User: A tryptophan lies among the helices of the binding site on this target, a winged helix-turn-helix domain-containing protein from Bacillota.

Target: MKHREENDVFFAIADSTRRDILGMLSNGNLALKDISNNFEITRTAVSKHLRILQAANLIESYKIGRNTIYQISPKPLMEVQEWLQTYSEFWDEKLNNLKNFVENNDF

Starting minibinder: RIRIDDGFFRFNRSASRVIARTRSTGGDDELAELVATVATVVTIRALVNGDRALFARVDELLRRLLRS

Structure prediction before any mutation:
């Protein structure tokens, strides 16, 4: 069961729209309307992204009146960050690979 | 909760642009996967630790790559 948590989080944040949503929610709780107004995609497509994030436990929702409000839940990210720190050499390698690739393609 | 500045969103746009450009030119899937992996890890560190220096540095690398 625990093996899926890291994979669920990585899958959930592999998409740039979902990373933006998490960044927005890190700065404050937002209604669906407020989230979707920042994107060129449909409100339905934004809702699908929110369901993926919610299934990974990265966000939660609650009601205020007729509005559904979303908030970030950082616990799964903290767990993955702890895991990444255990494998810090792997992360350093990936960052160095990007740096080396950029330097080899620089003019 | 960690406050996220505009640098994070710029970084994320730069990563998306590199991946999209690489895929549209029939380019190196290995590069696109590397950038996606880096973006995921940088996002985790930004949201958990606020590591602004990291995503600013990665954004600079990605913008250099876009110029090449």
């Amino acid at each position: 069961m625990k093996h899926r948590e890291e994979n669920d989080v990585f899958f959930a944040i592999a998409d740039s729209t979902r990373r933006d949503i998490l960044g927005m929610l890190s700065n404050g709780n937002l209604a669906l309307k407020d989230i979707s107004n920042n994107f060129e995609i449909t409100r339905t497509a934004v809702s699908k992204h929110l369901r993926i994030l919610q299934a990974a436990n990265l966000i939660e929702s609650y009601k205020i009146g007729r509005n559904t409000i979303y908030q970030i839940s950082p616990k799964p990210l903290m767990e993955v960050q702890e895991w990444l720190q255990t494998y810090s050499e792997f992360w350093d390698e990936k960052l160095n690979n990007l740096k080396n690739f950029v330097e080899n393609n620089d003019f | 909760r960690i406050r996220i500045d505009d640098g994070f969103f710029r970084f994320n746009r730069s990563a998306s642009r590199v991946i999209a450009r690489t895929r549209s030119t029939g380019g190196d899937d290995e590069l696109a996967e590397l950038v996606a992996t880096v973006a995921t890890v940088v996002t985790i560190r930004a949201l958990v630790n606020g590591d602004r220096a990291l995503f600013a540095r990665v954004d600079e690398l990605l913008r250099r790559l876009l110029r090449s």

How do they fit together?

Advisor: Every structure and effect here is a computational prediction, judged at the interface, rather than a measurement. The binder's second helix lays nonpolar side chains against target Phe10, Ile13, Leu77 and Trp91. Its first helix meets target Arg19 and Asp20, and its third covers target Phe101 and Val102. The starting design is the current lead.

User: The first trial combines Ile4Leu, Asn12Leu, Val38Leu and Val48Ile. What do the original residues touch?

Advisor: Ile4, in the opening loop, contacts target Gly23 and Asn27, while Asn12, in the first helix, hydrogen-bonds to target Ser16, Arg19 and Asp20. In the second helix, Val38 meets target Leu98, and Val48 meets target Leu77, Met78 and Gln81. The result is a large predicted loss, with no reliable placement of the binder. Leucine cannot make asparagine's side-chain hydrogen bonds, a plausible cause, though no mutation is isolated.

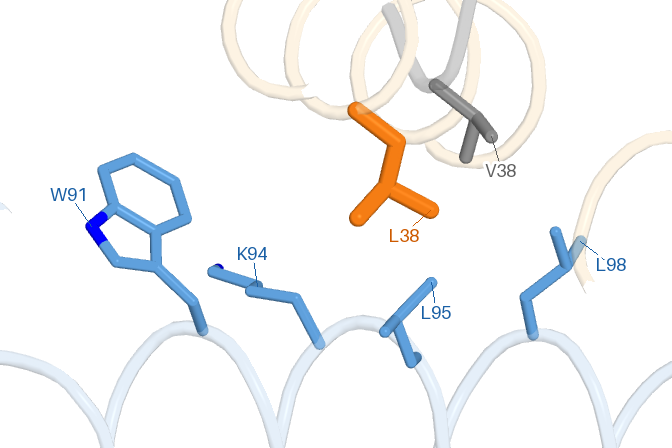
Val38Leu is shown near target Trp91, Lys94, Leu95 and Leu98, with the old side chain gray, the new one orange and target residues blue. Here and below, any dashes link polar atoms that lie close in one sampled model; only those that persist from model to model count as bonds in the text.

User: What about Leu61Glu?

Advisor: Leu61, in the third helix, rests against target Lys99 and Val102. Predicted binding is essentially unchanged. Glutamate keeps only the Val102 contact, suggesting that this position tolerates a charge. Leucine stays.

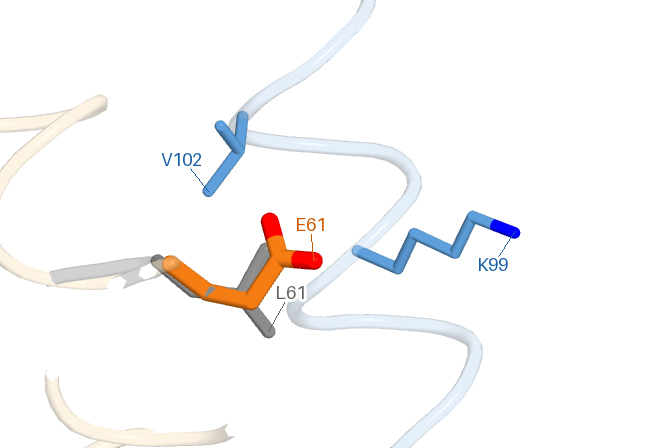
Leu61Glu appears with target Lys99 and Val102.

User: And Leu31Tyr?

Advisor: Leu31, early in the second helix, lies against target Phe101. The variant is expected to bind about as well as the current lead. Tyrosine touches the same residue, so its ring apparently fits without adding anything, and it is not kept.

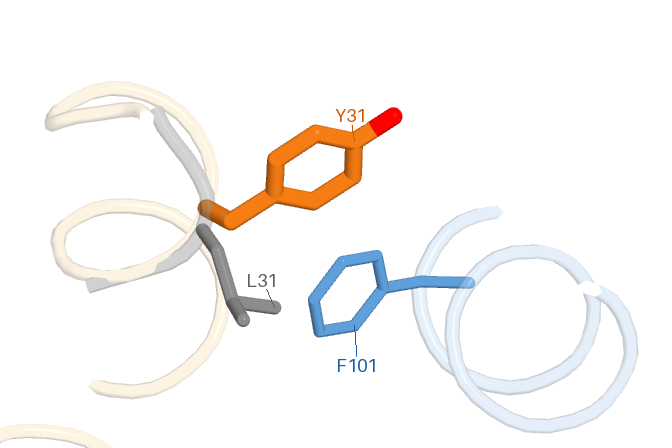
Leu31Tyr is drawn beside target Phe101.

User: What does Asn12Tyr do?

Advisor: It replaces the small amide bonded to target Ser16, Arg19 and Asp20. This design is expected to be a much weaker binder. No dependable pose emerges, probably because a bulky ring cannot reproduce those short-range hydrogen bonds.

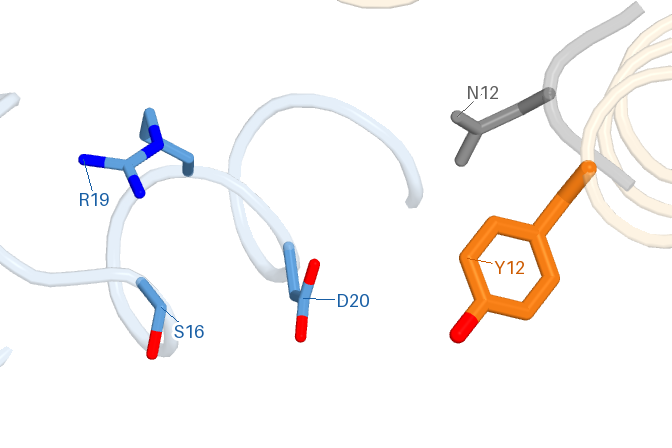
Asn12Tyr is shown with target Ser16, Arg19 and Asp20.

User: How does Leu34Val fare?

Advisor: Leu34, in the second helix, touches target Lys94, Asn97 and Leu98. There is no real predicted change. Valine loses Lys94 and binder Val38 leaves target Leu98, while binder Arg1 picks up target Gly28. A shorter nonpolar side chain seems adequate, but the current lead stands.

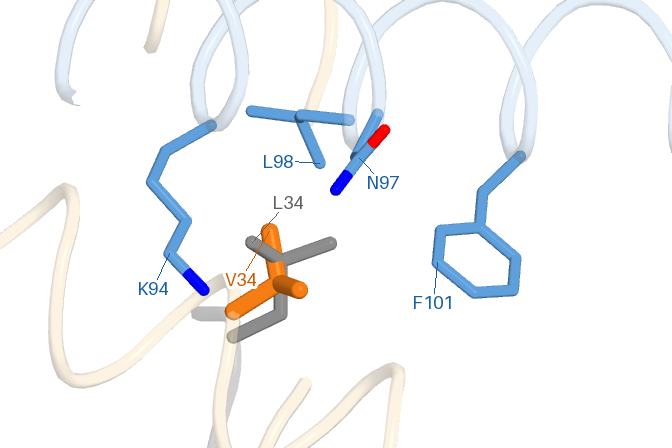
Leu34Val appears among target Lys94, Asn97, Leu98 and Phe101.

User: Suppose Asn12His, Arg45Lys and Val48Ile come together.

Advisor: Asn12 holds the polar patch, Arg45 in the second helix grazes target Gln81, and Val48 sits against target Leu77, Met78 and Gln81. The predicted loss is large, and the binder's position becomes uncertain. Replacing Asn12 is again a suspect, although the other mutations could contribute.

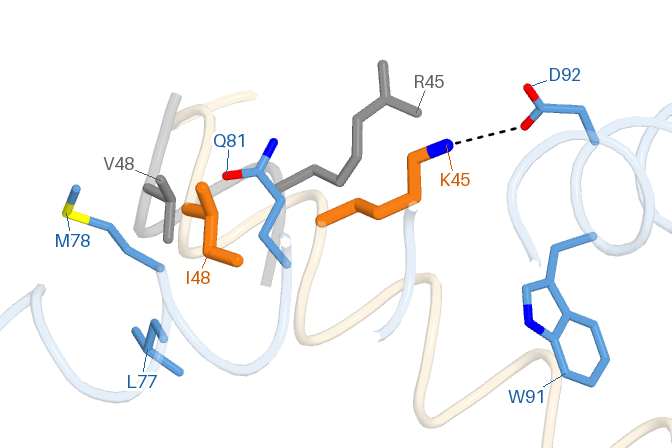
Val48Ile and Arg45Lys are drawn with target Leu77, Met78, Gln81, Trp91 and Asp92.

User: What about Ile4Leu, Arg45Lys, Val48Phe and Arg67Lys?

Advisor: Ile4 meets target Gly23 and Asn27, Arg45 brushes target Gln81, and Val48 covers target Leu77, Met78 and Gln81. Arg67, in the third helix, just reaches target Phe107. Together the mutations give a large predicted loss.

Leu4 adds a backbone hydrogen bond to target Ser26 as binder Ile2 loses its own. Lys45 still only skims Gln81, Lys67 has no lasting contact, and Phe48 loses Leu77. The ring may be too big for valine's niche, but its share of the loss is unknown.

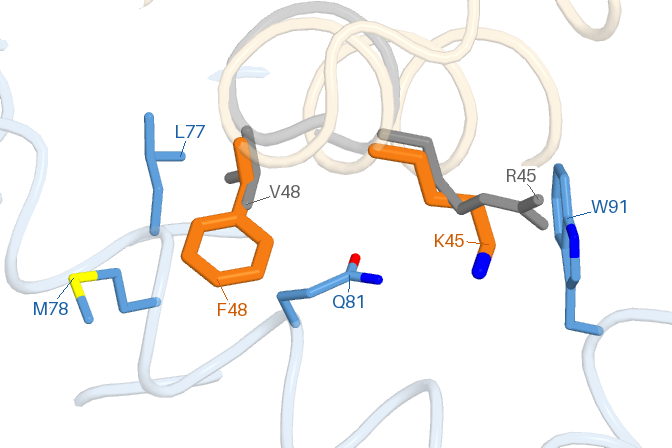
Val48Phe and Arg45Lys are shown near target Leu77, Met78, Gln81 and Trp91.

User: How about Ile4His, Ala39Leu, Asn49Tyr and Val58Ile?

Advisor: Ile4 lies on target Gly23. The others make glancing contacts: second-helix Ala39 and Asn49 with target Arg19 and Gln81 respectively, and third-helix Val58 with target Leu95 and Leu98. A far weaker binder is expected. Without a trustworthy pose, crowding by the larger side chains is only a guess.

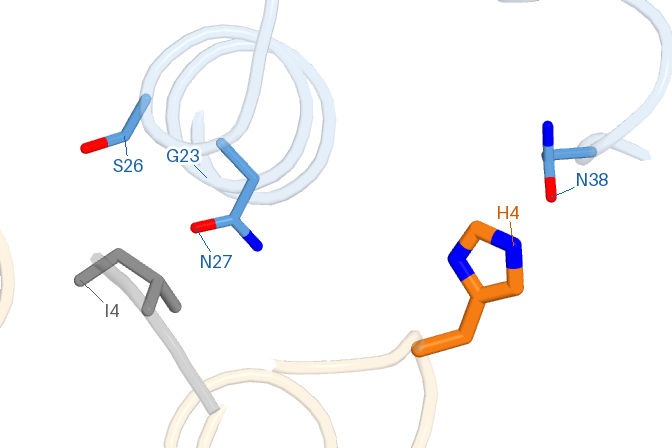
Ile4His, laid onto the earlier design's pose, appears with target Gly23, Ser26, Asn27 and Asn38.

User: And Phe8Tyr, Leu34Asn, Ala39Gly and Leu65Tyr?

Advisor: Phe8, in the first helix, covers target Arg19 and Gly23, and Ala39 is just within reach of that arginine. Leu34 meets target Lys94, Asn97 and Leu98, and third-helix Leu65 meets target Phe101 and Val102. This brings a large predicted loss and no settled pose. Polar groups enter nonpolar contacts and glycine can loosen a helix, so several causes are possible.

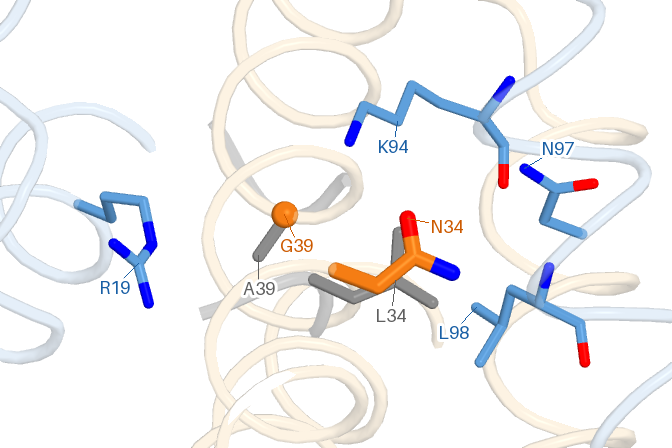
Leu34Asn and Ala39Gly are drawn with target Arg19, Lys94, Asn97 and Leu98.

User: What happens with Arg67Phe?

Advisor: Arg67 has only a passing contact with target Phe107. Predicted binding stays level. The new ring finds no steady partner, so the position seems peripheral, and arginine remains.

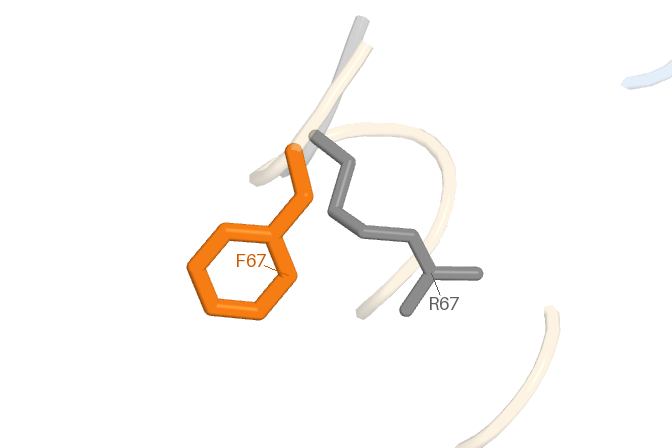
Arg67Phe is shown with no target residue close enough to draw.

User: Take Ile2Thr, Ser16Leu, Val48Ser and Leu61Glu.

Advisor: The backbone of Ile2, in the opening loop, bonds to target Ser26, and first-helix Ser16 bonds to the target's own Ser16. Val48 contacts target Leu77, Met78 and Gln81, and Leu61 contacts target Lys99 and Val102. The variant is expected to be a much weaker binder, and it cannot be placed with confidence. Leu61Glu was neutral alone, so suspicion falls on the others, perhaps the lost hydroxyl at 16 or the lost nonpolar surface at 48.

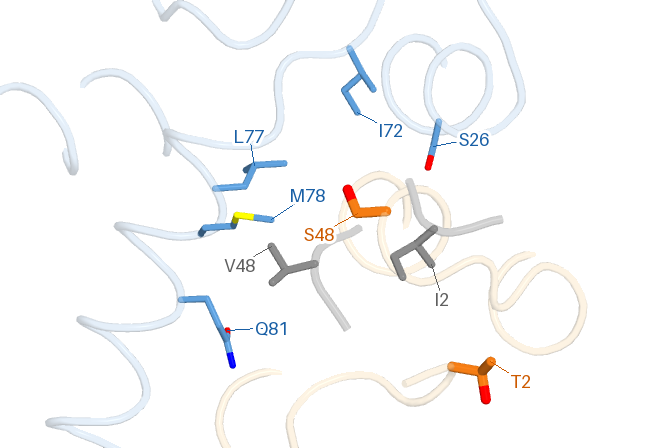
Val48Ser and Ile2Thr, laid onto the earlier design's pose, appear with target Ser26, Ile72, Leu77, Met78 and Gln81.

User: What does Arg45Lys do by itself?

Advisor: Arg45 only grazes target Gln81. The mutation gives a predicted gain and enters the current lead. Lysine hydrogen-bonds to Gln81 and lies against target Trp91, while binder Thr37 gains target Phe90 and Lys94, and binder Leu61 gains target Leu98. The slimmer side chain probably lets the helix settle closer. The earlier combinations containing it suggest that other mutations can override this benefit.

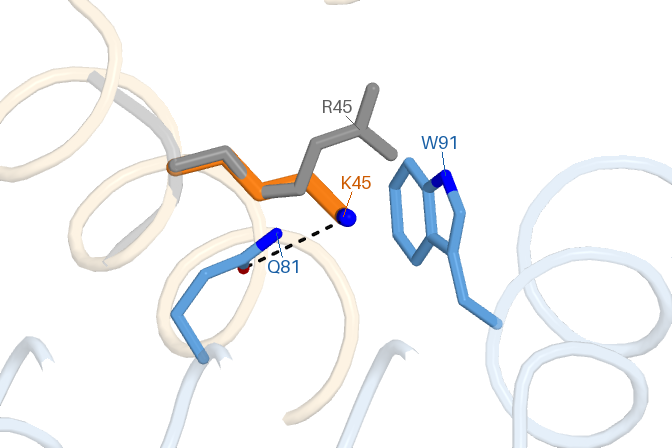
Arg45Lys is drawn with target Gln81 and Trp91.

User: With Lys45 in place, what about Asn12Tyr?

Advisor: Asn12 here hydrogen-bonds to target Arg19 and Asp20. Once again the predicted loss is large, with no credible pose. The improved contacts along the second helix apparently cannot make up for disturbing this polar patch.

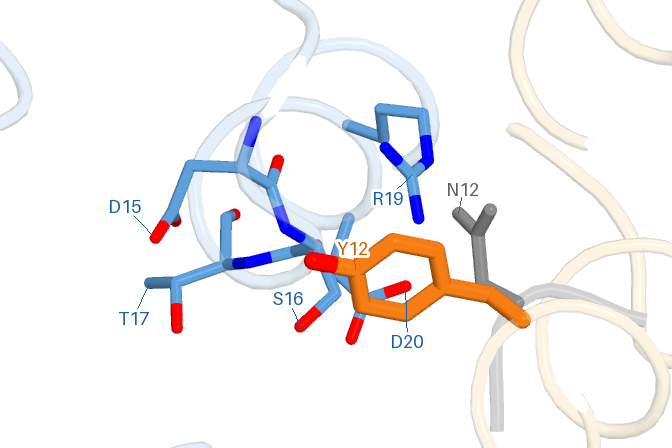
Asn12Tyr, laid onto the earlier design's pose, is shown with target Asp15, Ser16, Thr17, Arg19 and Asp20.

User: How do Ile2Val, Ala36Glu and Ala53Glu fare?

Advisor: Ile2 bonds through its backbone to target Ser26, while Ala36 and Ala53, in the second and third helices, have no steady partners. This design is expected to be a stronger binder and becomes the current lead.

Val2 keeps the bond, Glu36 brushes target Ala14, and Glu53 stays clear of the target. Binder Val41 and Leu47 gain target Phe10 and Ile72 respectively, but binder Arg3 and Ile44 lose their links to target Asn27 and Leu84. These shifts do not clearly explain the gain.

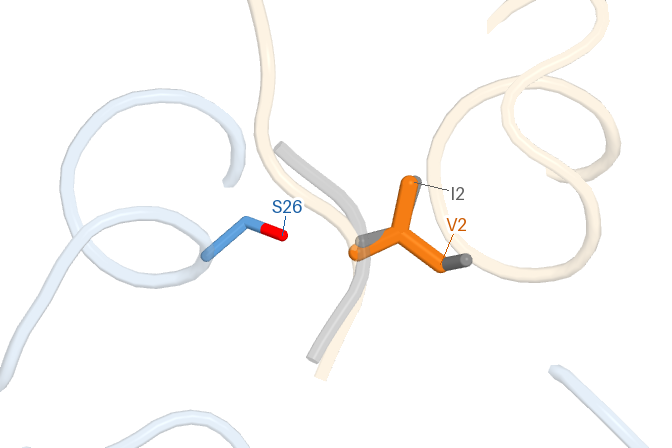
Ile2Val appears beside target Ser26.

User: What about Ser16Asp, Val38Ile and Thr40Val?

Advisor: Binder Ser16 now only skims target Ser16. In the second helix, Val38 meets target Trp91, Lys94 and Leu98, and Thr40 meets target Phe10 and Ile13. The prediction shows no appreciable change, so none is adopted. Asp16 hydrogen-bonds to the target serine as binder Asn12 lets go of it, possibly an even trade. Ile38 and Val40 keep their predecessors' partners.

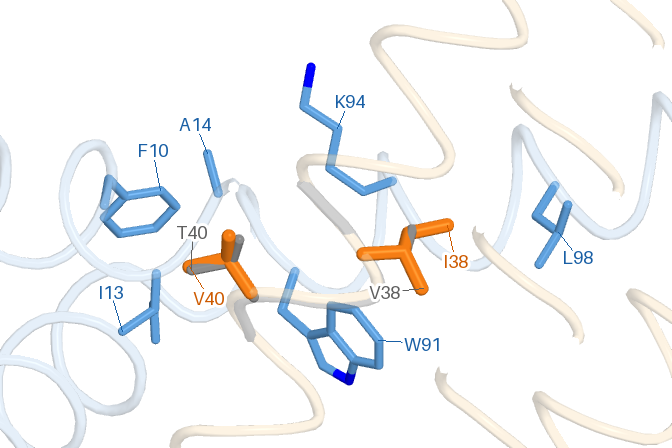
Val38Ile and Thr40Val are drawn with target Phe10, Ile13, Ala14, Trp91, Lys94 and Leu98.

User: And Arg1Ser, Phe9Gln and Leu34Phe?

Advisor: Arg1, at the binder's tip, touches target Ser26 and hydrogen-bonds to target Asn29. First-helix Phe9 covers target Asp20, Gly23 and Met24, and Leu34 meets target Lys94, Asn97 and Leu98. A large predicted loss follows.

Ser1 loses its hold, Gln9 merely brushes Asp20, and Phe34 gives up Asn97. Binder Glu36 gains a salt bridge to target Arg19, but that does not compensate. Losing the ring over the exposed surface at target Gly23 may matter, though it is not tested alone.

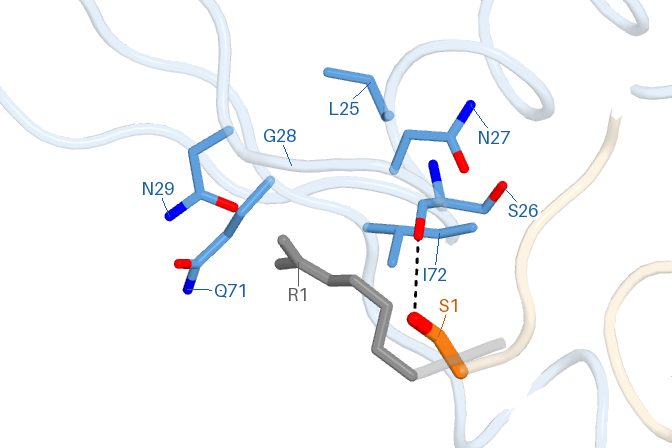
Arg1Ser is shown near target Leu25, Ser26, Asn27, Gly28, Asn29, Gln71 and Ile72.

User: What comes of Thr22Ala, Val38Ile, Thr40Val and Phe55Val?

Advisor: Thr22, in the first helix, and Phe55, in the third, lack steady target contacts. Val38 touches target Trp91, Lys94 and Leu98, and Thr40 touches target Phe10 and Ile13. The set yields a predicted gain and is carried forward.

Ile38 and Val40 keep those partners, and Val55 stays out of contact. Ala22 meets target Phe107, as do binder Arg21, Leu31 and Leu65. The smaller alanine may make room for that terminal ring. Val38Ile and Thr40Val gave no gain alongside Ser16Asp, which hints at position 22 or 55 without isolating either.

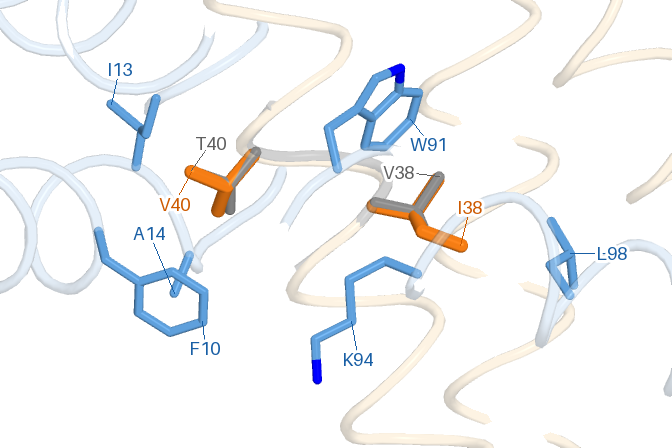
Val38Ile and Thr40Val appear among target Phe10, Ile13, Ala14, Trp91, Lys94 and Leu98.

User: Which design is best overall?

Advisor: This last one, which carries Ile2Val, Thr22Ala, Ala36Glu, Val38Ile, Thr40Val, Arg45Lys, Ala53Glu and Phe55Val. It is expected to be a much stronger binder than the start, and its modelled interface is confident.

Final sequence: RVRIDDGFFRFNRSASRVIARARSTGGDDELAELVETIAVVVTIKALVNGDRELVARVDELLRRLLRS

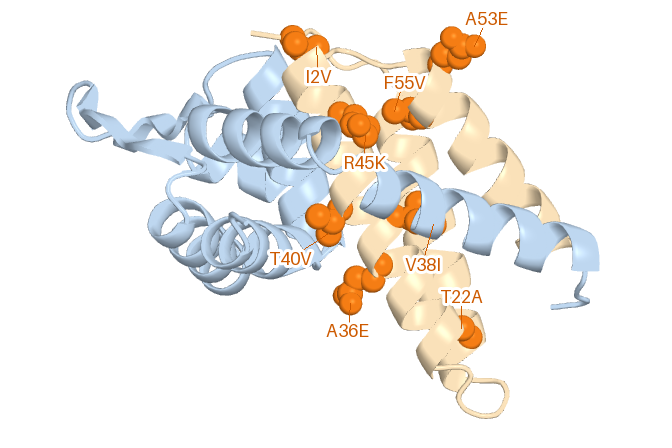
The whole final complex is shown with the target pale blue, the binder pale orange and the side chains that differ from the start as orange spheres.

User: So what does this target want from a binder?

Advisor: The predictions favor a second helix with compact nonpolar side chains at 38, 40, 41, 44, 47 and 48, covering target Phe10, Ile13, Leu77, Trp91 and Leu98. Lysine at 45, reaching target Gln81 and Trp91, is the only gain traced to a single mutation.

In the first helix, they favor asparagine at 12 for target Arg19 and Asp20, and a small polar residue at 16. The best design also keeps phenylalanines at 8 and 9 over target Gly23, and loop backbone bonds to target Ser26 and Asn27. Its Ala22, Leu31 and Leu65 gather around target Phe107.

Binder positions 31, 34, 61 and 67 tolerate the single mutations tried. Above all, avoid replacing Asn12, since every variant that does so shows a large predicted loss. Be wary too of moving away from valine at 48 or putting polar residues at 9 and 34, although that evidence comes only from combined mutations.